Mutating a nanobody against 8-oxo-dGTP diphosphatase

The target is 8-oxo-dGTP diphosphatase from a Clostridiales bacterium.

Target sequence: MSEGHGEILVVAALIAGPPHNGLPTWLLTRRSTPGAGYGQWELPGGKVEPGESPADALVRELQEELSITARIGRRRHVLSYKYPARRVILISFEVESEEKTWQLSVHDEARFVTAAEALTLPLLPADFYLFDDLMN

Starting nanobody, numbered sequentially along the chain: QVQLQESGGGLVQAGGSLRLSCAASGNILSRNPMGWYRQAPGKEREFVAAIARNGLTNYADSVKGRFTISRDNAKNTVYLQMNSLKPEDTAVYYCASFGDDYWGQGTQVTVSS

Predicted structure:
């Protein structure tokens, strides 16, 4: 049946906040929709749609999720995870935004956290790796 | 080629304990945070526990306080100590590396009531 279909490309934003005790902070958002992943924290982002570049997808997702206009910076991570139904390829980017307030649509909280704080939250697997990498 | 190999599963009565081991090959532990996932029949695989390279740990709410993840870099092994087991903990348990996307073949844990 499956022959590599279900491979999807996902983009995520590393949005820096005010430092905390001299350490960098990053924006995390908590999923509020019922179902798998409810109450889990994640970097904002989403799937790349057909015909979109990864950077364009991230701009669109951030407008949809946070109502911000993002400037996409350096690509930081490329990761692969195999889930039962699909393989997810995740690309993270550094992101800048003039807006520092958010209008959340699918999330009920947004918080700036240090990488160490993030590692103590219920994170999605790819995000756990990203924050472990940011610690080191 | 097997990069992660789980062991330690079995049948245990409710309230009991098991310790799972995940033997890794090469430098998988030094390169990656590691985790445990589980999958019950007919359900999606769900997160159980993770351990960062620096030793910080994270747990699903359903297992917090009962399960402990640890790593022994000298033995190239990750462990999951499971205490106070419940029938709903019945699943195949998988060891995973988060950065390299390696998964073990799984070990069955069955908790009888």
């Amino acid at each position: 049946m499956s022959e590599g279909h279900g491979e999807i490309l996902v983009v995520a934003a590393l949005i820096a906040g005010p430092p905390h005790n001299g350490l960098p902070t990053w924006l995390l958002t908590r999923r509020s929709t019922p179902g798998a992943g409810y109450g889990q924290w994640e970097l904002p982002g989403g799937k790349v749609e057909p015909g979109e570049s990864p950077a364009d997808a991230l701009v669109r997702e951030l407008q949809e999720e946070l109502s911000i206009t993002a400037r996409i910076g350096r690509r930081r991570h490329v990761l692969s995870y195999k889930y039962p139904a699909r393989r997810v390829i995740l690309i993270s980017f550094e992101v800048e935004s003039e807006e520092k307030t958010w209008q959340l649509s699918v999330h009920d909280e947004a918080r700036f956290v240090t990488a160490a704080e993030a590692l103590t939250l219920p994170l999605l697997p790819a995000d756990f790796y990203l924050f472990d990498d940011l610690m080191n | 080629q097997v990069q992660l190999q789980e062991s330690g599963g079995g049948l245990v009565q409710a309230g009991g304990s098991l310790r799972l081991s995940c033997a890794a090959s090469g430098n998988i532990l030094s390169r990656n945070p590691m985790g445990w996932y589980r999958q019950a029949p007919g359900k999606e695989r769900e997160f159980v526990a993770a351990i960062a390279r620096n030793g910080l740990t994270n747990y699903a709410d359903s297992v917090k306080g009962r399960f402990t993840i640890s790593r022994d870099n000298a033995k190239n092994t990750v462990y999951l100590q499971m205490n106070s087991l419940k029938p709903e903990d019945t699943a195949v348990y998988y060891c995973a590396s988060f950065g390299d996307d390696y998964w073990g073949q799984g070990t069955q844990v069955t908790v009888s009531s």

Every structure and binding outcome described here is computed, not measured.

1. The first candidate puts leucine in place of Phe98 and serine in place of Asp101, both in the nanobody's CDR3. Predicted binding is essentially unchanged. Phe98 packs against target Pro125, Phe128 and Tyr129, while the smaller leucine holds only Phe128. Serine loses the salt bridge to target Arg87, but keeps the hydrogen bond to the Lys82 backbone and adds packing on Tyr81, which may compensate. The starting design remains the current lead.

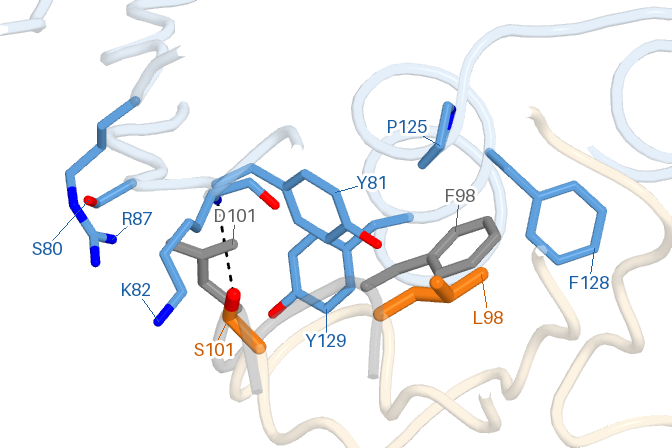
Leu98 and Ser101 near target Tyr81, Lys82 and Phe128, with old side chains gray, new ones orange and target residues blue. Here and below, any dashes link polar atoms that lie close in one sampled model; the text follows the consensus of the predictions, so the two can differ.

2. CDR2 receives leucine in place of Ala50, arginine in place of Thr57 and glutamine in place of Asn58. The predicted effect is strongly negative, and no reliable complex emerges. In the current lead, Ala50 rests on target Phe128, and Asn58 hydrogen-bonds to the target backbone at Leu119 and Leu121. Longer side chains may not fit these spacings.

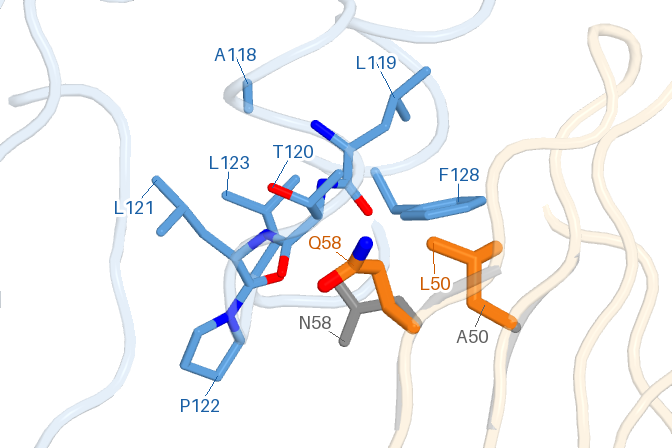
Leu50 and Gln58 overlaid on the earlier pose, with target Leu119, Leu121 and Phe128.

3. With phenylalanine in place of Ala52 and arginine in place of Asn54, the candidate comes out far behind in the prediction. Its placement is uncertain. Ala52 also lies against target Phe128, where a second ring may lack room, while Asn54 only grazes target Asp132 and Met135.

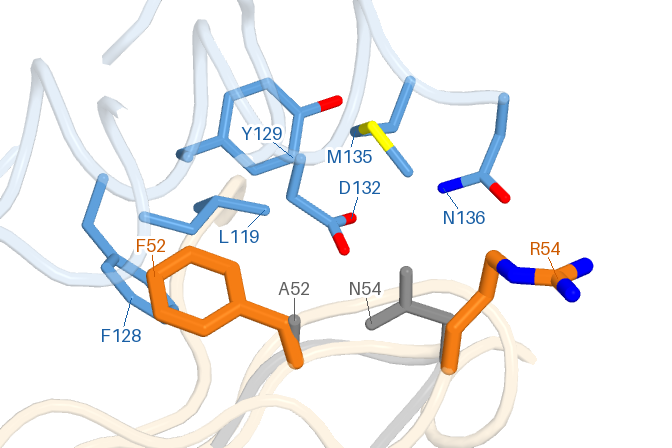
Phe52 and Arg54 overlaid on the earlier pose, with target Phe128, Asp132 and Met135.

4. Leucine in place of Pro33, serine in place of Arg53 and histidine in place of Gly99 bring a large predicted loss, with no dependable pose. Pro33 in CDR1 packs on target Phe128, Tyr129 and Asp132, and Arg53 forms a salt bridge with that aspartate. Serine cannot supply the charge, though any of the mutations could be responsible.

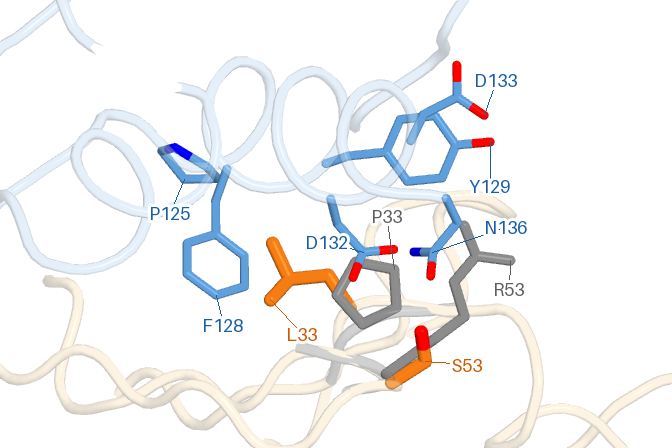
Leu33 and Ser53 overlaid on the earlier pose, with target Phe128, Tyr129 and Asp132.

5. Tyrosine in place of Ser97 with histidine in place of Phe98 is heavily disfavored by the calculation, which finds no convincing arrangement. Polar histidine may be a poor partner for target Pro125, Phe128 and Tyr129. Tyrosine also adds bulk where serine just brushes target Tyr81.

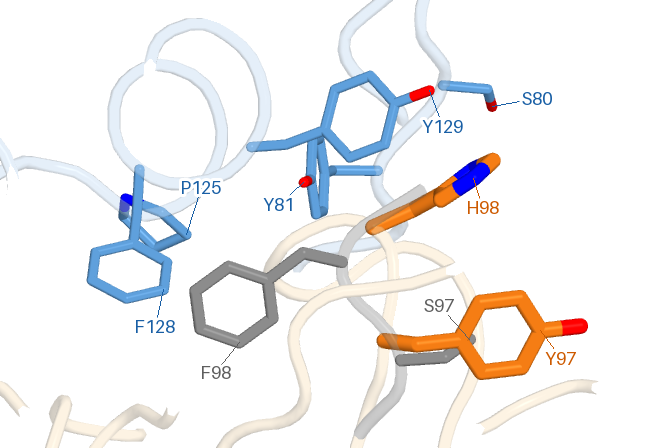
Tyr97 and His98 overlaid on the earlier pose, with target Tyr81, Pro125 and Phe128.

6. This candidate has arginine in place of Asn32, methionine in place of Ser97 and leucine in place of Phe98. Predicted binding is about the same, and the current lead stays. Arg32 turns a faint contact with target Tyr129 into packing, while Met97 finds no stable partner. Leu98 trades target Pro125 for Tyr81 and keeps Phe128 and Tyr129, again suggesting that leucine can serve here.

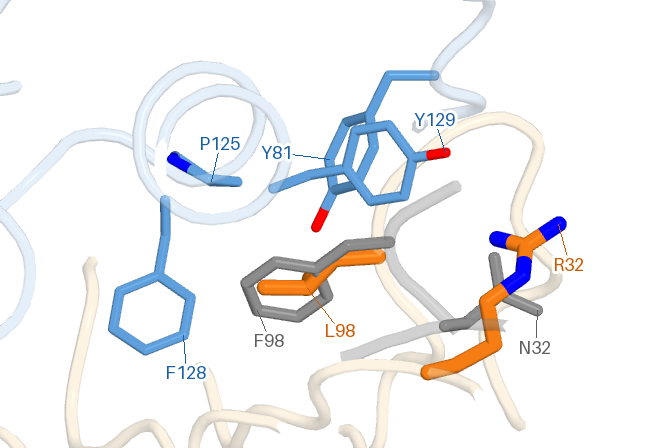
Arg32 and Leu98 with target Tyr81, Phe128 and Tyr129.

7. For valine in place of Ala50, asparagine in place of Arg53 and isoleucine in place of Phe98, the predicted effect is sharply negative. The pose is unreliable. The candidate removes the charge facing target Asp132 and sets branched side chains at two positions that meet target Phe128, and these effects cannot be separated.

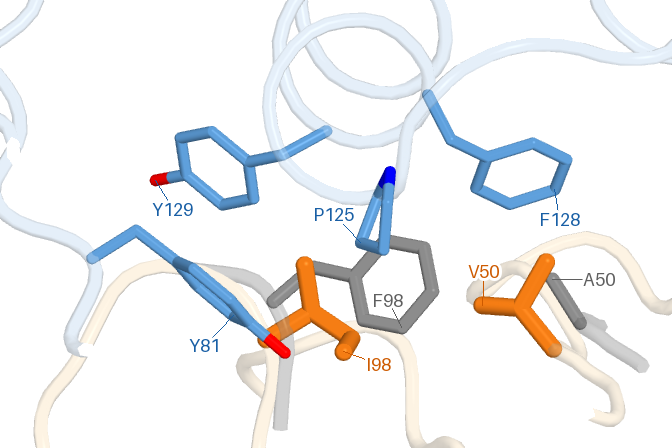
Val50 and Ile98 with target Pro125, Phe128 and Tyr129.

8. Glutamate in place of Arg53, glutamine in place of Asn54 and tyrosine in place of Asp101 leave the candidate far behind in the prediction, without a trustworthy pose. Glutamate would face the like charge of target Asp132, making repulsion a plausible cause. Tyrosine also gives up the charge that pairs with target Arg87.

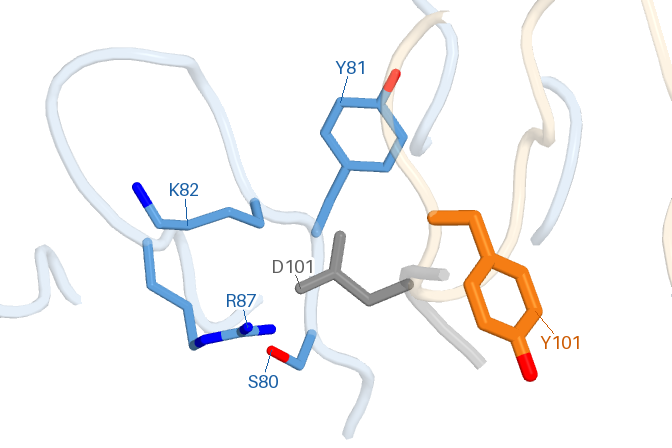
Tyr101 with target Tyr81, Lys82 and Arg87.

9. Next come aspartate in place of Asn58 and asparagine in place of Asp101. Predicted binding is greatly reduced, and the complex is poorly defined. Unlike asparagine, aspartate cannot donate a side-chain hydrogen bond to the target backbone at Leu119 or Leu121. That is the likelier explanation, since the first candidate tolerates losing the charge at nanobody position 101.

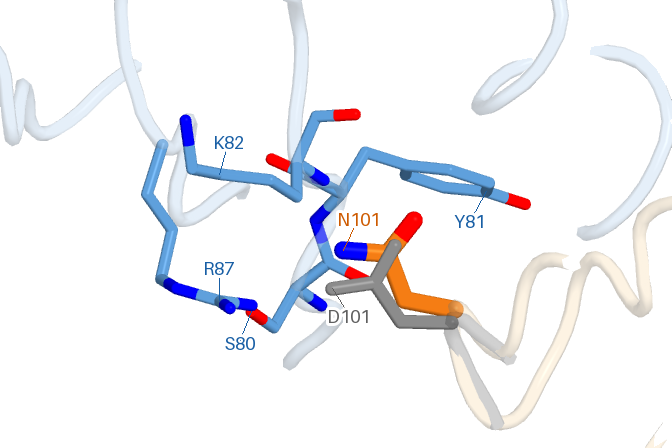
Asn101 overlaid on the earlier pose, with target Lys82 and Arg87.

10. Isoleucine in place of Leu56 and leucine in place of Asp101 give a predicted gain. Ile56 keeps the same packing on target Ala116 and Leu119. Leu101 gives up the polar links to target Lys82 and Arg87 and instead packs on Tyr81. This aromatic surface may prefer a nonpolar neighbor, although neither mutation is tested alone. Both are carried forward in the new current lead.

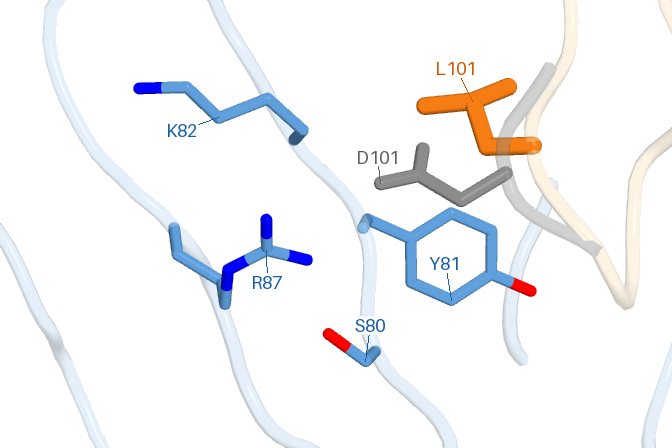
Leu101 with target Tyr81, Lys82 and Arg87.

11. Threonine in place of Ala50 with lysine in place of Gly99 is disfavored by the calculation. Thr50 still meets target Phe128, and Lys99 packs on Tyr129, which glycine hardly reaches. Some packing is added elsewhere, but the nanobody's Asn58 loses its hydrogen bond to the target's Leu119 backbone. Extra bulk may shift CDR2 slightly.

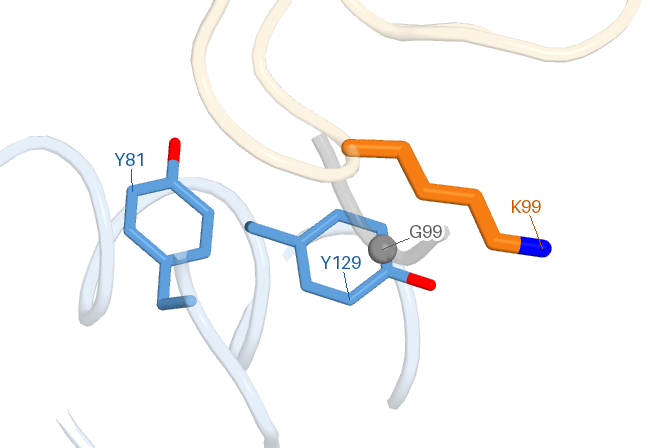
Lys99 with target Tyr81 and Tyr129.

12. With serine in place of Thr57, valine in place of Asn58 and asparagine in place of Gly99, predicted binding is reduced. Ser57 makes no lasting contact, while Asn99 hydrogen-bonds to target Tyr129. Val58 packs on target Phe128 but cannot reproduce the hydrogen bonds to the Leu119 and Leu121 backbone, a loss that probably outweighs the additions.

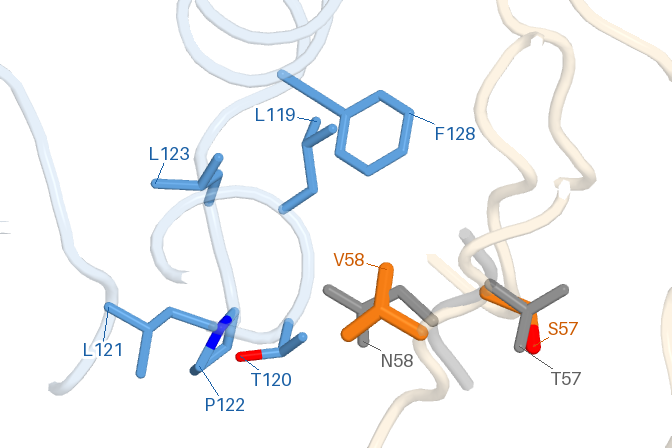
Ser57 and Val58 with target Leu119, Leu121 and Phe128.

13. Leucine in place of Ala50, proline in place of Ala52 and tyrosine in place of Arg53 produce a large predicted loss and no credible pose. Both alanines against target Phe128 change, and tyrosine cannot replace the current lead's salt bridges to target Asp132 and Asp133.

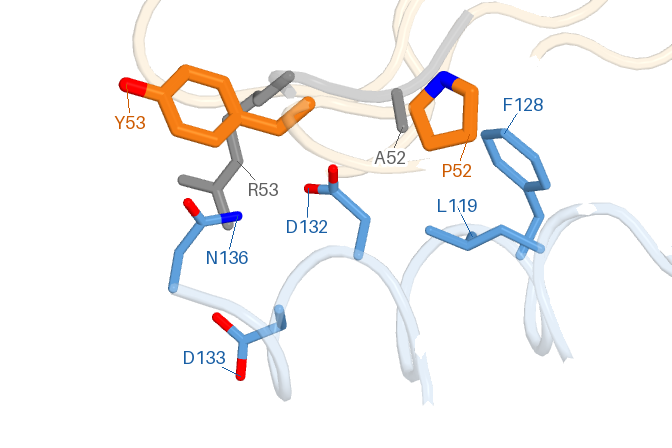
Pro52 and Tyr53 overlaid on the earlier pose, with target Phe128, Asp132 and Asp133.

14. A candidate with proline in place of Ala52 and arginine in place of Gly99 falls far behind in the prediction, its position unresolved. Proline may distort the CDR2 backbone beside target Phe128. Arginine may crowd the spot near target Ser80 and Tyr129, where glycine needs little space.

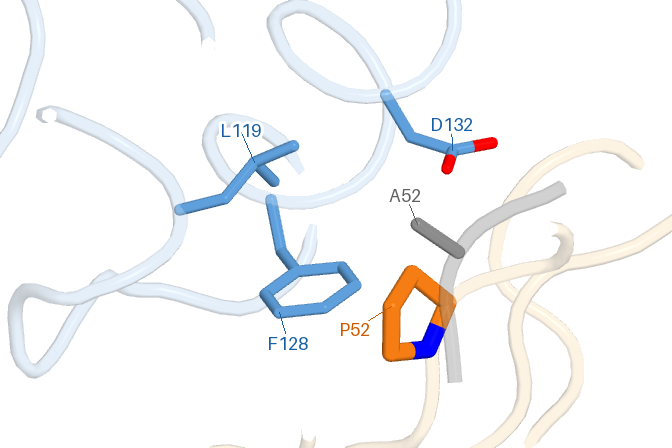
Pro52 with target Leu119, Phe128 and Asp132.

15. For valine in place of Met34, glycine in place of Asn54 and alanine in place of Asp100, the predicted effect is strongly positive. The new contacts are too light to explain it: Val34 has no steady partner, Gly54 skims target Asp132, and Ala100 brushes Ser80, Tyr81 and Lys82. Elsewhere, nanobody Asn58, Phe98 and Leu101 gain packing on target Thr120, Pro125 and Tyr83, respectively. Smaller side chains may let the loops settle closer. All three mutations pass into the current lead.

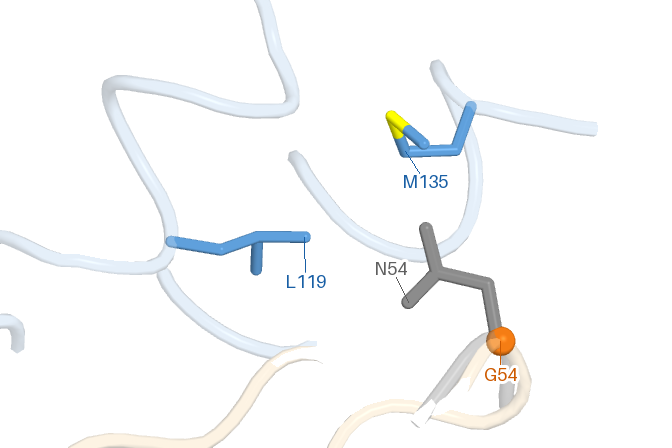
Gly54 with target Leu119 and Met135.

16. Tyrosine in place of Asn32, methionine in place of Phe98 and aspartate in place of Leu101 result in a predicted loss. Tyr32 packs on target Tyr129, but Met98 loses that contact and a backbone hydrogen bond to target Tyr81. Asp101 recovers the salt bridge to target Arg87 while surrendering packing on Tyr81, Tyr83 and Pro125. As candidate 10 suggests, that packing may be worth more than the charge pair.

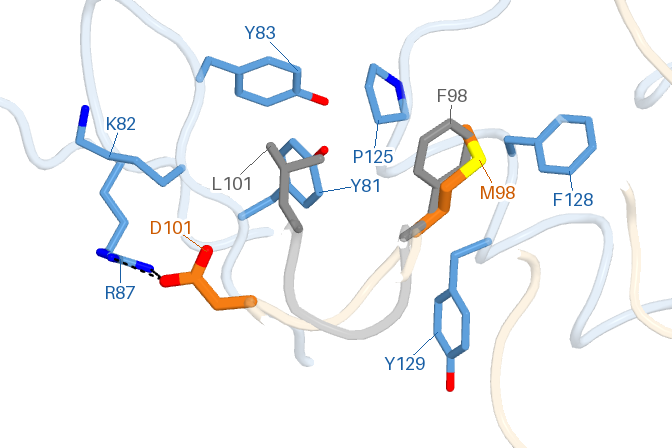
Met98 and Asp101 with target Tyr81, Tyr83, Arg87 and Tyr129.

17. In CDR1, valine in place of Leu29 and leucine in place of Ser30 leave predicted binding roughly unchanged. Neither position holds a steady contact with the target before or after, which fits the outcome. The current lead is retained.

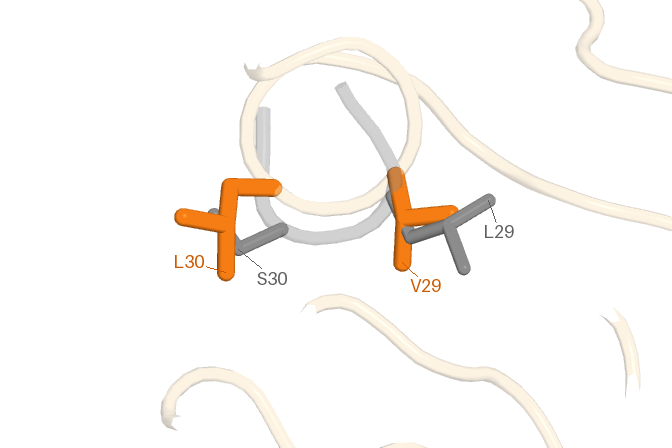
Val29 and Leu30, with no target residue close enough to be drawn.

18. With tyrosine in place of Ala52, leucine in place of Phe98 and methionine in place of Leu101, predicted binding is much reduced. No well-defined complex results. Leu98 is tolerated in earlier candidates, so suspicion falls more on the large ring at position 52, beside target Phe128. Methionine may also disturb the packing on target Tyr81 and Tyr83.

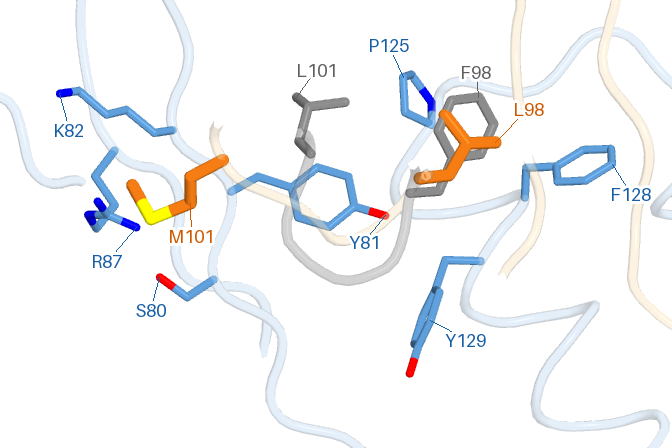
Leu98 and Met101 overlaid on the earlier pose, with target Tyr81, Pro125 and Phe128.

The best design is candidate 15, which carries Val34, Gly54, Ile56, Ala100 and Leu101. It comes out far ahead of the start in the prediction, and its interface is modelled with confidence.

Final sequence: QVQLQESGGGLVQAGGSLRLSCAASGNILSRNPVGWYRQAPGKEREFVAAIARGGITNYADSVKGRFTISRDNAKNTVYLQMNSLKPEDTAVYYCASFGALYWGQGTQVTVSS

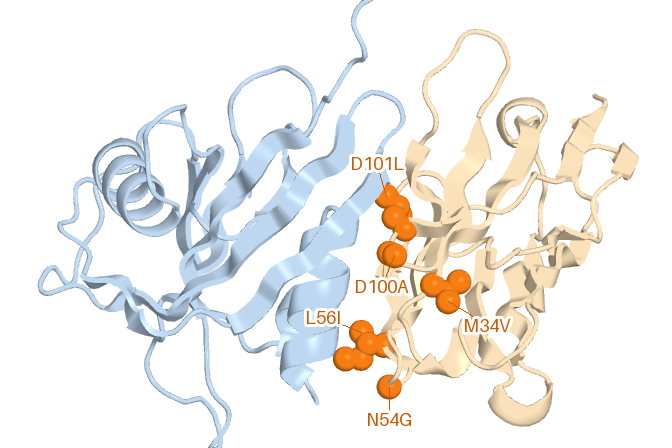
The final complex, with the target pale blue, the nanobody pale orange and side chains that differ from the start as orange spheres.

The predictions favor a close, largely nonpolar fit around target Phe128, supplied by the nanobody's Pro33, small alanines at 50 and 52, and Phe98, for which leucine can sometimes substitute. They also favor aliphatic side chains at nanobody position 56, against target Ala116 and Leu119, and at 101, where leucine covers target Tyr81, Tyr83 and Pro125. The preferred polar anchors are the nanobody's Arg53, paired with target Asp132, and Asn58, bonded to the target backbone at Leu119 and Leu121. Small residues at nanobody positions 54, 99 and 100 accompany the best result.

The calculations disfavor candidates that enlarge either alanine, replace Gly99 or remove a polar anchor. Because the mutations come in groups, these preferences are inferences from recurring patterns.